How does a small protein hold on to a surface that is greasy in one place and acidic in the next? Oily side chains want to be buried against other oily ones, acids want a positive charge or a hydrogen bond, and a binder has to satisfy both at once. That is the problem posed by our target, a phage regulatory protein from Methylovorus glucosotrophus.

Target sequence: MFRMDKHQKNVVDQVISLIEGGRPALAAALDISEQAIHKWVKSGRIPTERVRDVEELINFQITRYEMRPDIYGTQPENKAA

The binder is a nanobody, a single antibody domain that reaches its target mainly through three loops, CDR1, CDR2 and CDR3. Numbers here simply count along each chain.

Starting nanobody: QVQLQESGGGLVQPGGSLRLSCAASGLIYSIPRMSWYRQAPGKERELVATTNLIIGTEQYADSVKGRFTISRDNAKNTVSLQMNSLKPEDTAVYYCNLYRIRGGGRYNYWGQGTQVTVSS

Here is the predicted structure of the unmutated complex.
Amino acid sequence: MFRMDKHQKNVVDQVISLIEGGRPALAAALDISEQAIHKWVKSGRIPTERVRDVEELINFQITRYEMRPDIYGTQPENKAA
Amino acid sequence: QVQLQESGGGLVQPGGSLRLSCAASGLIYSIPRMSWYRQAPGKERELVATTNLIIGTEQYADSVKGRFTISRDNAKNTVSLQMNSLKPEDTAVYYCNLYRIRGGGRYNYWGQGTQVTVSS
């Protein structure tokens, strides 16, 4: 049995931690393969075309600005919760 | 093909209880959201309760909070609505709704509805 060090959570791990049933459930909800989710985990990035679906799936608990700040920039200051 | 099968409607006296069930069948591996809506004669369809099956959260219309409870059985793809302390204003056709997000699209599926009548 291998002991693995805990990694600092990236945004993909944070999203998966919100999902009941983990990676398989996320893959099923988006109608994609678990291998696609695995690639997201390894890269630490959610693909641009999936960001809006994921944020809505999780009731905006993690937003596009947190998932891909490289694309969407900083969340505007006037956004209300 | 996705199909929603509703059950549990009927006639009940004020203060009574009913339990509605909605079973989803077809090629369904995971369902983001299942909800109950209702429509009384002459009124618009309104949201009663919703559950986000992906993150395990529930929301209710103010008019039913504390009286109605949405619950799920992920193993059976079934969602239920426990309705307690029923009032005549709860009289309506209740519809099950399944909401799926896929590839930038948003898809709603509806059951046929089940009548709930609260009358003495």

Every structure and every outcome below is computed, not measured, and any of them may be mistaken.

Look first at the target's surface. L18, I19, A25, A28, A29, L57 and I58 supply the grease; E20, D31, D53 and E56 supply the negative charge. In the starting model, the binder's I54 and I55 in CDR2 cover much of the greasy part, while R33 in CDR1 and R100, R102 and R106 in CDR3 face the acids. Each variant below is made from the working design, meaning the best so far.

What happens if CDR3 trades a charge for an aromatic ring and a glycine for a larger polar residue, in the variant R102Y/G103N?

Prediction: computed binding goes up, and both edits are carried forward. R102 had packed on the target's D31 and formed a salt bridge with it; Y102 keeps the packing and gives up the charge pairing. Position 103, previously only near R50 and D53, now makes a hydrogen bond from its backbone to D53. R106 also gains a hydrogen bond to the backbone of R52. These new bonds may outweigh the lost salt bridge, though the pair cannot tell us which edit matters more.

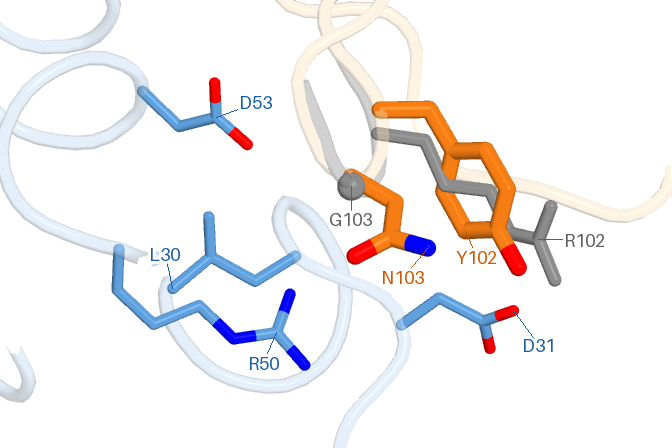
R102Y/G103N near the target's L30, D31, R50 and D53, with old side chains in gray, new ones in orange and target residues in blue. Here and below, any dashes link polar atoms that lie close in one sampled model; the text goes by what most predictions agree on, which may be fewer bonds.

Staying in CDR3, what does the variant Y99F/Y102Q do, removing a hydroxyl at one position and a ring at the other?

Prediction: computed binding goes down, so the working design stays as it was. Y99 had hydrogen-bonded to the target's E56 and packed against it; F99 has only a loose contact with L57. Q102 likewise keeps little of the tyrosine's packing on D31. Phenylalanine has no hydroxyl to offer an acid, which probably contributes to the loss.

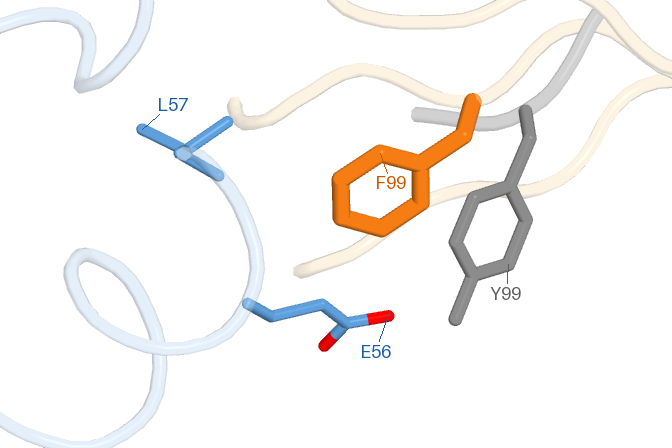
Y99F beside the target's E56 and L57.

Now the variant N103A/R106K: a smaller side chain at one CDR3 position, and one positive charge exchanged for another. Is a charge just a charge?

Prediction: computed binding goes down by a wide margin, and neither edit is kept. In the working design, R106 forms salt bridges with D53 and E56, packs on E56 and hydrogen-bonds to the backbone of R52. The variant has no reliable modelled placement, so its own contacts cannot be read. Lysine keeps the charge but has fewer groups for hydrogen bonding, a plausible handicap where one side chain does so many jobs.

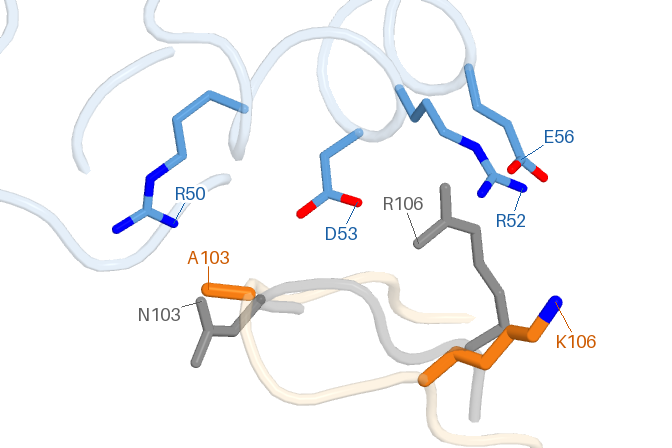
N103A/R106K near the target's R50, R52, D53 and E56, with the variant laid onto the earlier design's pose.

If E56 is an acid, why not offer it an arginine? Consider the variant G56H/Y99R, with one edit in CDR2 and one in CDR3.

Prediction: the answer is down again for computed binding, and the working design is unchanged. R99 does form a salt bridge with the target's E56, replacing the tyrosine's hydrogen bond and packing, and H56 packs on E20. Elsewhere, the binder's R72 loses its salt bridge with E20, and R106 loses its bond to the backbone of R52. The new charge pairing may simply not repay those losses.

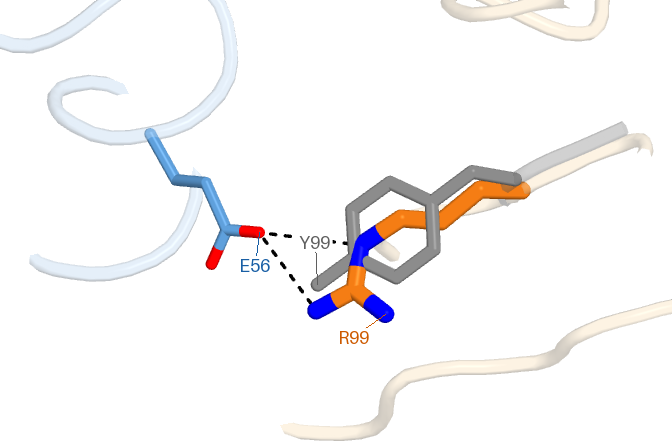
Y99R facing the target's E56.

What of the variant R100H/I101V, two neighboring CDR3 edits that each make a side chain smaller?

Prediction: computed binding drops a long way, and the edits are set aside. R100 had only a loose contact with the target's D31, but I101 packs on D53, E56 and L57. No trustworthy pose emerges for the variant, so the cause stays open. Valine is smaller than isoleucine and may fill that contact less well, while histidine usually carries less positive charge than arginine.

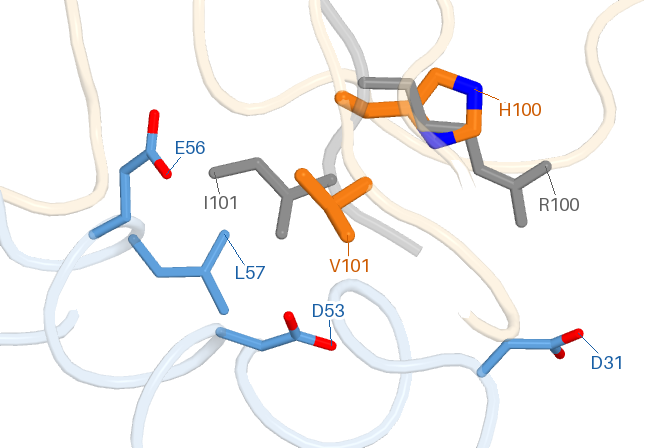
R100H/I101V near the target's D31, D53, E56 and L57, with the variant laid onto the earlier design's pose.

Turn to CDR2. What follows from the variant N52S/G56F, which shortens one polar side chain and puts a large ring where there was none?

Prediction: a large fall in computed binding, with the working design left alone. N52 had hydrogen-bonded to the backbone of the target's L57, and G56 had sat loosely near E20. The variant's placement is too uncertain to show what replaces them. Serine's shorter reach could cost the bond to L57, but the bulky phenylalanine could equally be at fault.

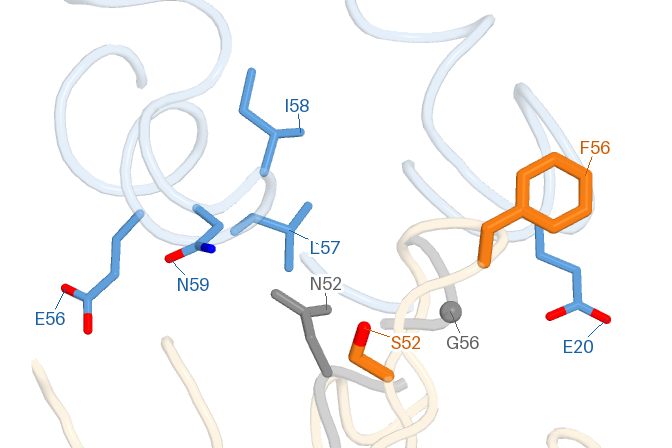
N52S/G56F near the target's E20, E56, L57, I58 and N59.

Suppose Y99R comes with a different partner, in the variant Y99R/N103Y. Does a large aromatic residue at 103 help?

Prediction: computed binding goes far down, and nothing is carried forward. R99 again pairs with the target's E56, and Y103 packs on R50. But position 103 loses its backbone bond to D53, G104 loses its own, and Y102 no longer packs on D31. The bulk of Y103 may disturb this stretch of loop, though Y99R shares the blame.

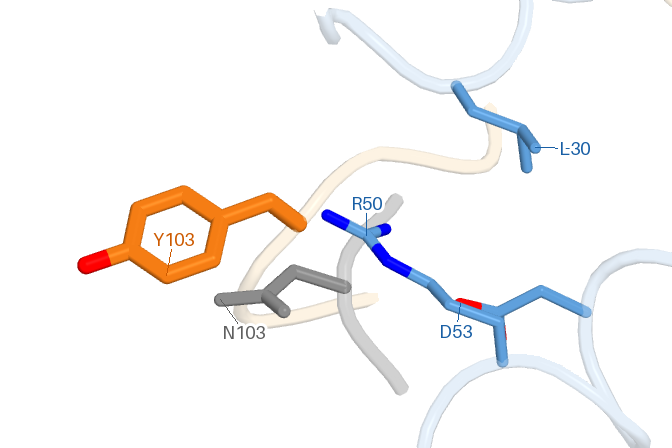
N103Y near the target's L30, R50 and D53.

How would the surface receive the variant I54R/G104S, with a charge in the middle of CDR2 and a small side chain added to CDR3?

Prediction: it is a heavy loss in computed binding, and the working design stands. I54 had packed on the target's I19 and shared a backbone-to-backbone hydrogen bond with E20, while G104 had made a backbone bond to D53. With no dependable pose, the new contacts are unknown. A charged side chain is a poor match for a greasy neighbor, which is the likeliest reading for position 54.

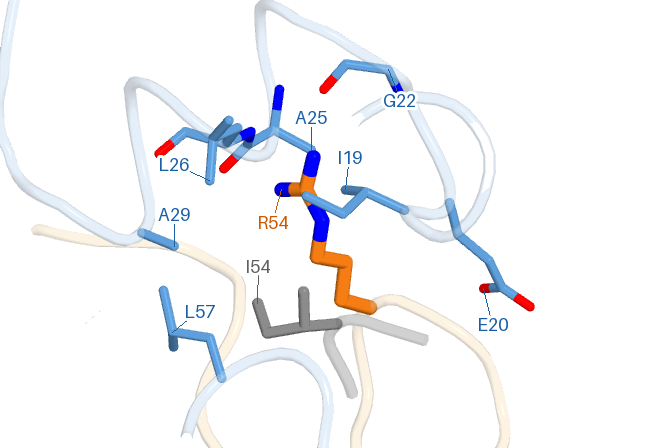
I54R near the target's I19, E20, G22, A25, L26, A29 and L57, with the variant laid onto the earlier design's pose.

What if position 106 loses its charge altogether, in the variant N103G/R106S?

Prediction: computed binding again goes down by a large step, and the edits are dropped. S106 has only a loose contact with the target's D53, in place of arginine's salt bridges with D53 and E56. G103 still makes a backbone hydrogen bond, now to D31. R33 recovers a salt bridge with E56, yet Y99 loses its bond to that same residue. A small neutral serine cannot replace arginine's charge, which fits the result without proving the cause.

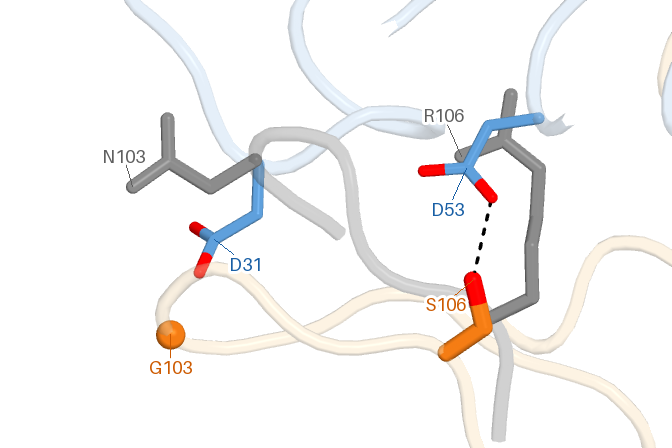
N103G/R106S near the target's D31 and D53, with the old binder laid onto the new pose.

Next, the variant R33Y/I54L: in CDR1 an arginine becomes a tyrosine, and in CDR2 one greasy side chain becomes another of equal size. Does either matter?

Prediction: computed binding goes up, and both edits join the working design. R33 had only loose contact with the target's E56 and N59; Y33 hydrogen-bonds to the backbone of E56 and to N59. L54 keeps the backbone pairing with E20 and packs on I19, A25, A29 and L57, where I54 had packed on I19 alone. The wider greasy contact is a reasonable explanation, alongside the new hydrogen bonds. The salt bridge between R72 and E20 is lost along the way.

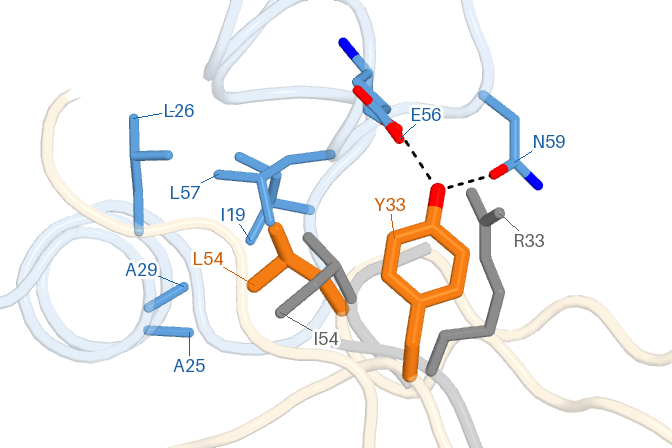
R33Y/I54L near the target's I19, A25, L26, A29, E56, L57 and N59.

Can arginine return to position 33 if position 106 becomes asparagine, as in the variant Y33R/R106N?

Prediction: computed binding falls far, and the working design is kept. The tyrosine's bonds to the backbone of the target's E56 and to N59 are at stake, as are arginine 106's salt bridges with D53 and E56. The variant gives no clear pose. R33 was present in earlier working designs, so the loss of charge at 106 looks the more suspect, but the pair does not settle it.

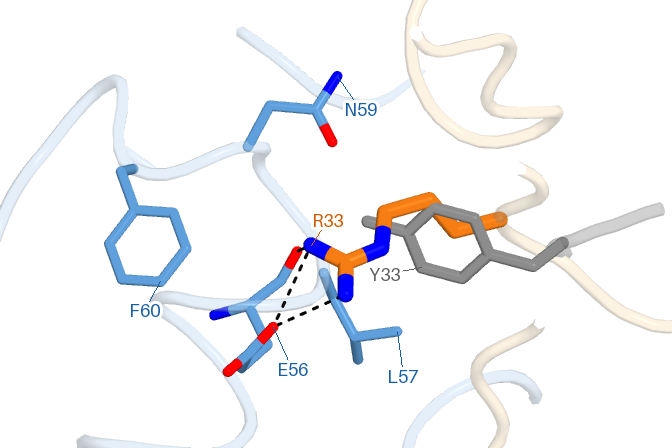
Y33R near the target's E56, L57, N59 and F60.

Back in CDR2, what does the variant L54S/T57N do, with a small polar residue at 54 and a larger one at 57?

Prediction: down, and steeply, for computed binding; neither edit survives. L54 had covered the target's I19, A25, A29 and L57, and T57 had hydrogen-bonded to N59. The variant's pose is unreliable. Serine is too small and polar to replace leucine's greasy contact, a likely part of the trouble.

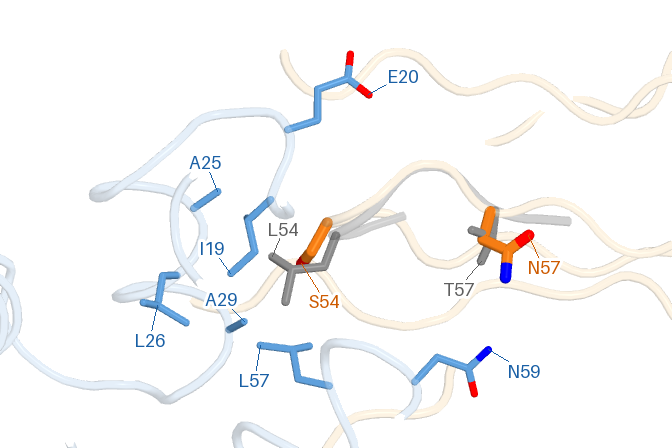
L54S/T57N near the target's I19, E20, A25, L26, A29, L57 and N59.

What about restoring the original arginine at 102 while trimming its neighbor, in the variant I101V/Y102R?

Prediction: computed binding goes down, and the working design does not change. This one is puzzling. V101 still packs on the target's D53, E56 and L57, and R102 packs on D31 while regaining its salt bridge. N103 even gains a hydrogen bond to R50. The contacts do not explain the loss.

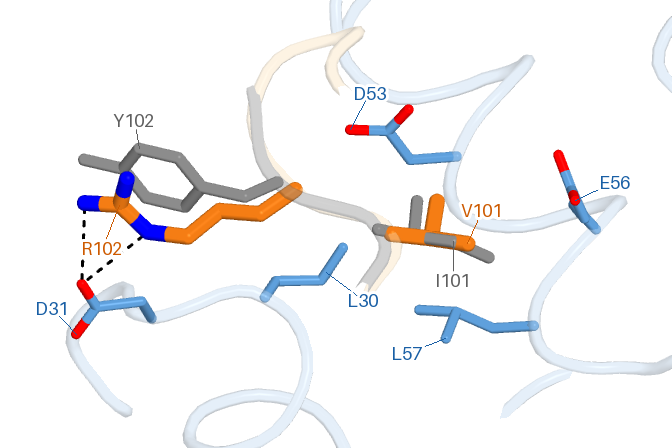
I101V/Y102R near the target's L30, D31, D53, E56 and L57.

Now a greasier CDR1 and a larger, aromatic CDR3 contact: what does the variant P32I/I101Y do?

Prediction: computed binding goes down sharply, and both edits are left behind. I32 packs on the target's L57 just as P32 did. Y101 gains a hydrogen bond to D53 and packing on L30, but gives up its packing on E56. N52 also loses its bond to N59. Perhaps the larger ring fits less well in isoleucine's place, though the evidence is only suggestive.

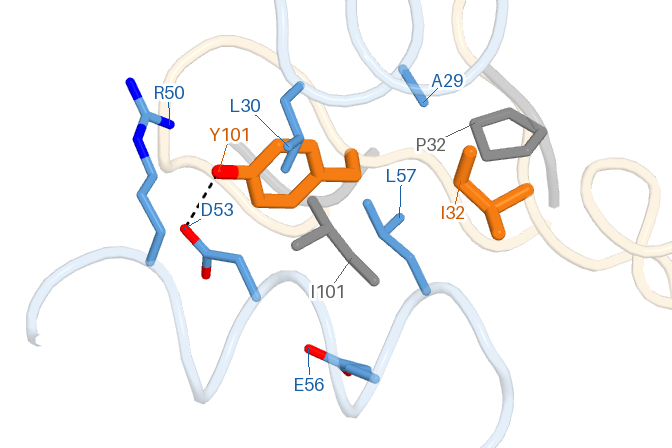
P32I/I101Y near the target's A29, L30, R50, D53, E56 and L57.

Keep P32I but pair it with a larger greasy residue in CDR2: what does the variant P32I/L53F do?

Prediction: computed binding goes up, and both edits are carried forward. The edited positions hardly change their contacts: I32 packs on the target's L57, and F53 stays loosely near E20, as L53 did. Around them, Y33 gains a hydrogen bond to the backbone of N59, I55 packs on I19, and R72 regains its salt bridge with E20, while N52 loses its bond to N59. The contacts do not say which edit helps. They do make P32I a less likely culprit in the previous variant.

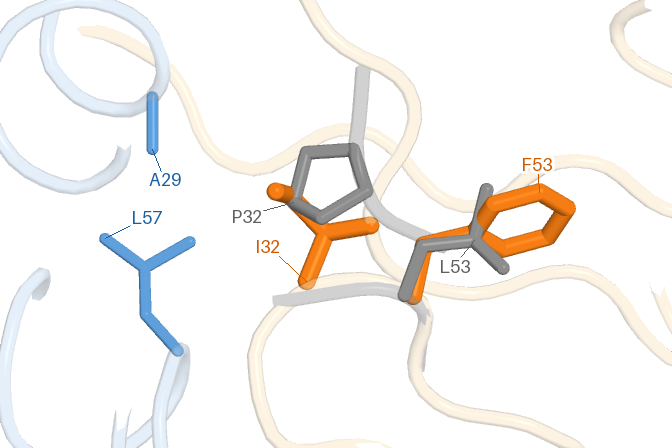
P32I/L53F near the target's A29 and L57.

Finally, can CDR2's greasy center take a ring, in the variant L54Y/I55V?

Prediction: computed binding drops by a wide margin, and the working design remains. Y54 and V55 list the same contacts as the residues they replace, so the direct contacts do not explain the fall. The losses lie elsewhere: Y33's bond to the backbone of the target's N59, I101's packing on L57 and N103's backbone bond to D53. Tyrosine's extra size may shift the binder, but that is a guess.

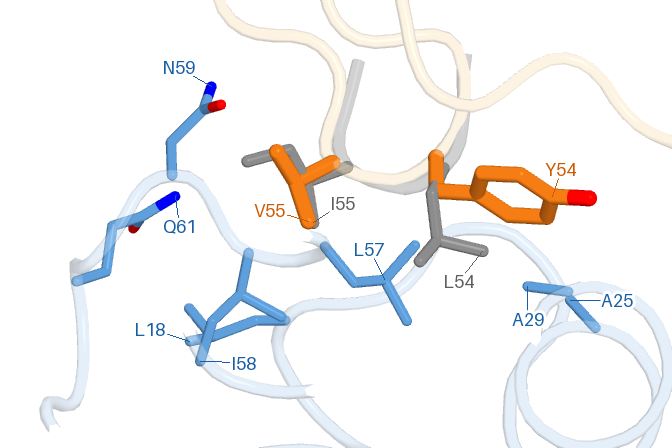
L54Y/I55V near the target's L18, A25, A29, L57, I58, N59 and Q61.

The overall best is therefore the design carrying R33Y, I54L, P32I, L53F, R102Y and G103N, with computed binding far above the start.

Final nanobody: QVQLQESGGGLVQPGGSLRLSCAASGLIYSIIYMSWYRQAPGKERELVATTNFLIGTEQYADSVKGRFTISRDNAKNTVSLQMNSLKPEDTAVYYCNLYRIYNGGRYNYWGQGTQVTVSS

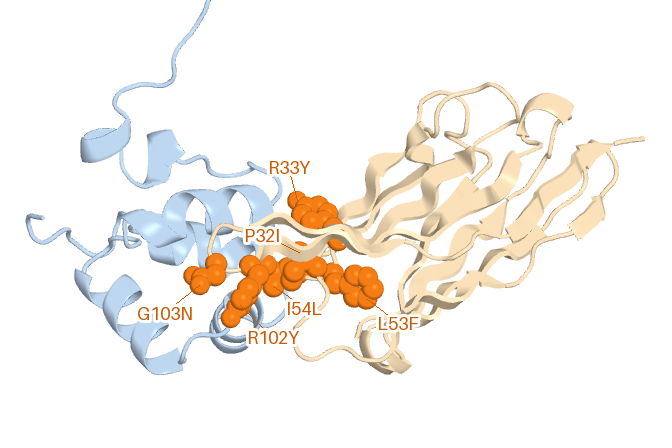
The whole final complex, with the target in pale blue, the binder in pale orange and the side chains that differ from the start as orange spheres.

So what does this target want from a binder? The predictions favor a greasy center in CDR2: leucine at 54 and isoleucine at 55, set against the target's I19, A25, A29, L57, L18 and I58. Arginine, serine and tyrosine at 54 all appear in variants that fall far. At 106 they favor arginine, facing D53 and E56; lysine, serine and asparagine each come with a large loss. At 101 isoleucine looks best, since valine and tyrosine appear only in losing variants. At 99 tyrosine does better than phenylalanine or arginine, even though arginine can pair with E56.

Tyrosine is also favored at 33 and 102, asparagine at 52 and 103, and glycine at 56 and 104, on thinner evidence. The model also keeps isoleucine at 32 and phenylalanine at 53, but they came in together and their separate worth is unknown. What to avoid, then, is charge or small polar groups in the greasy center, and the loss of arginine at 106. Every variant changed two positions at once, so treat each of these lessons as a strong hint at most, and remember that an added salt bridge does not guarantee a better prediction.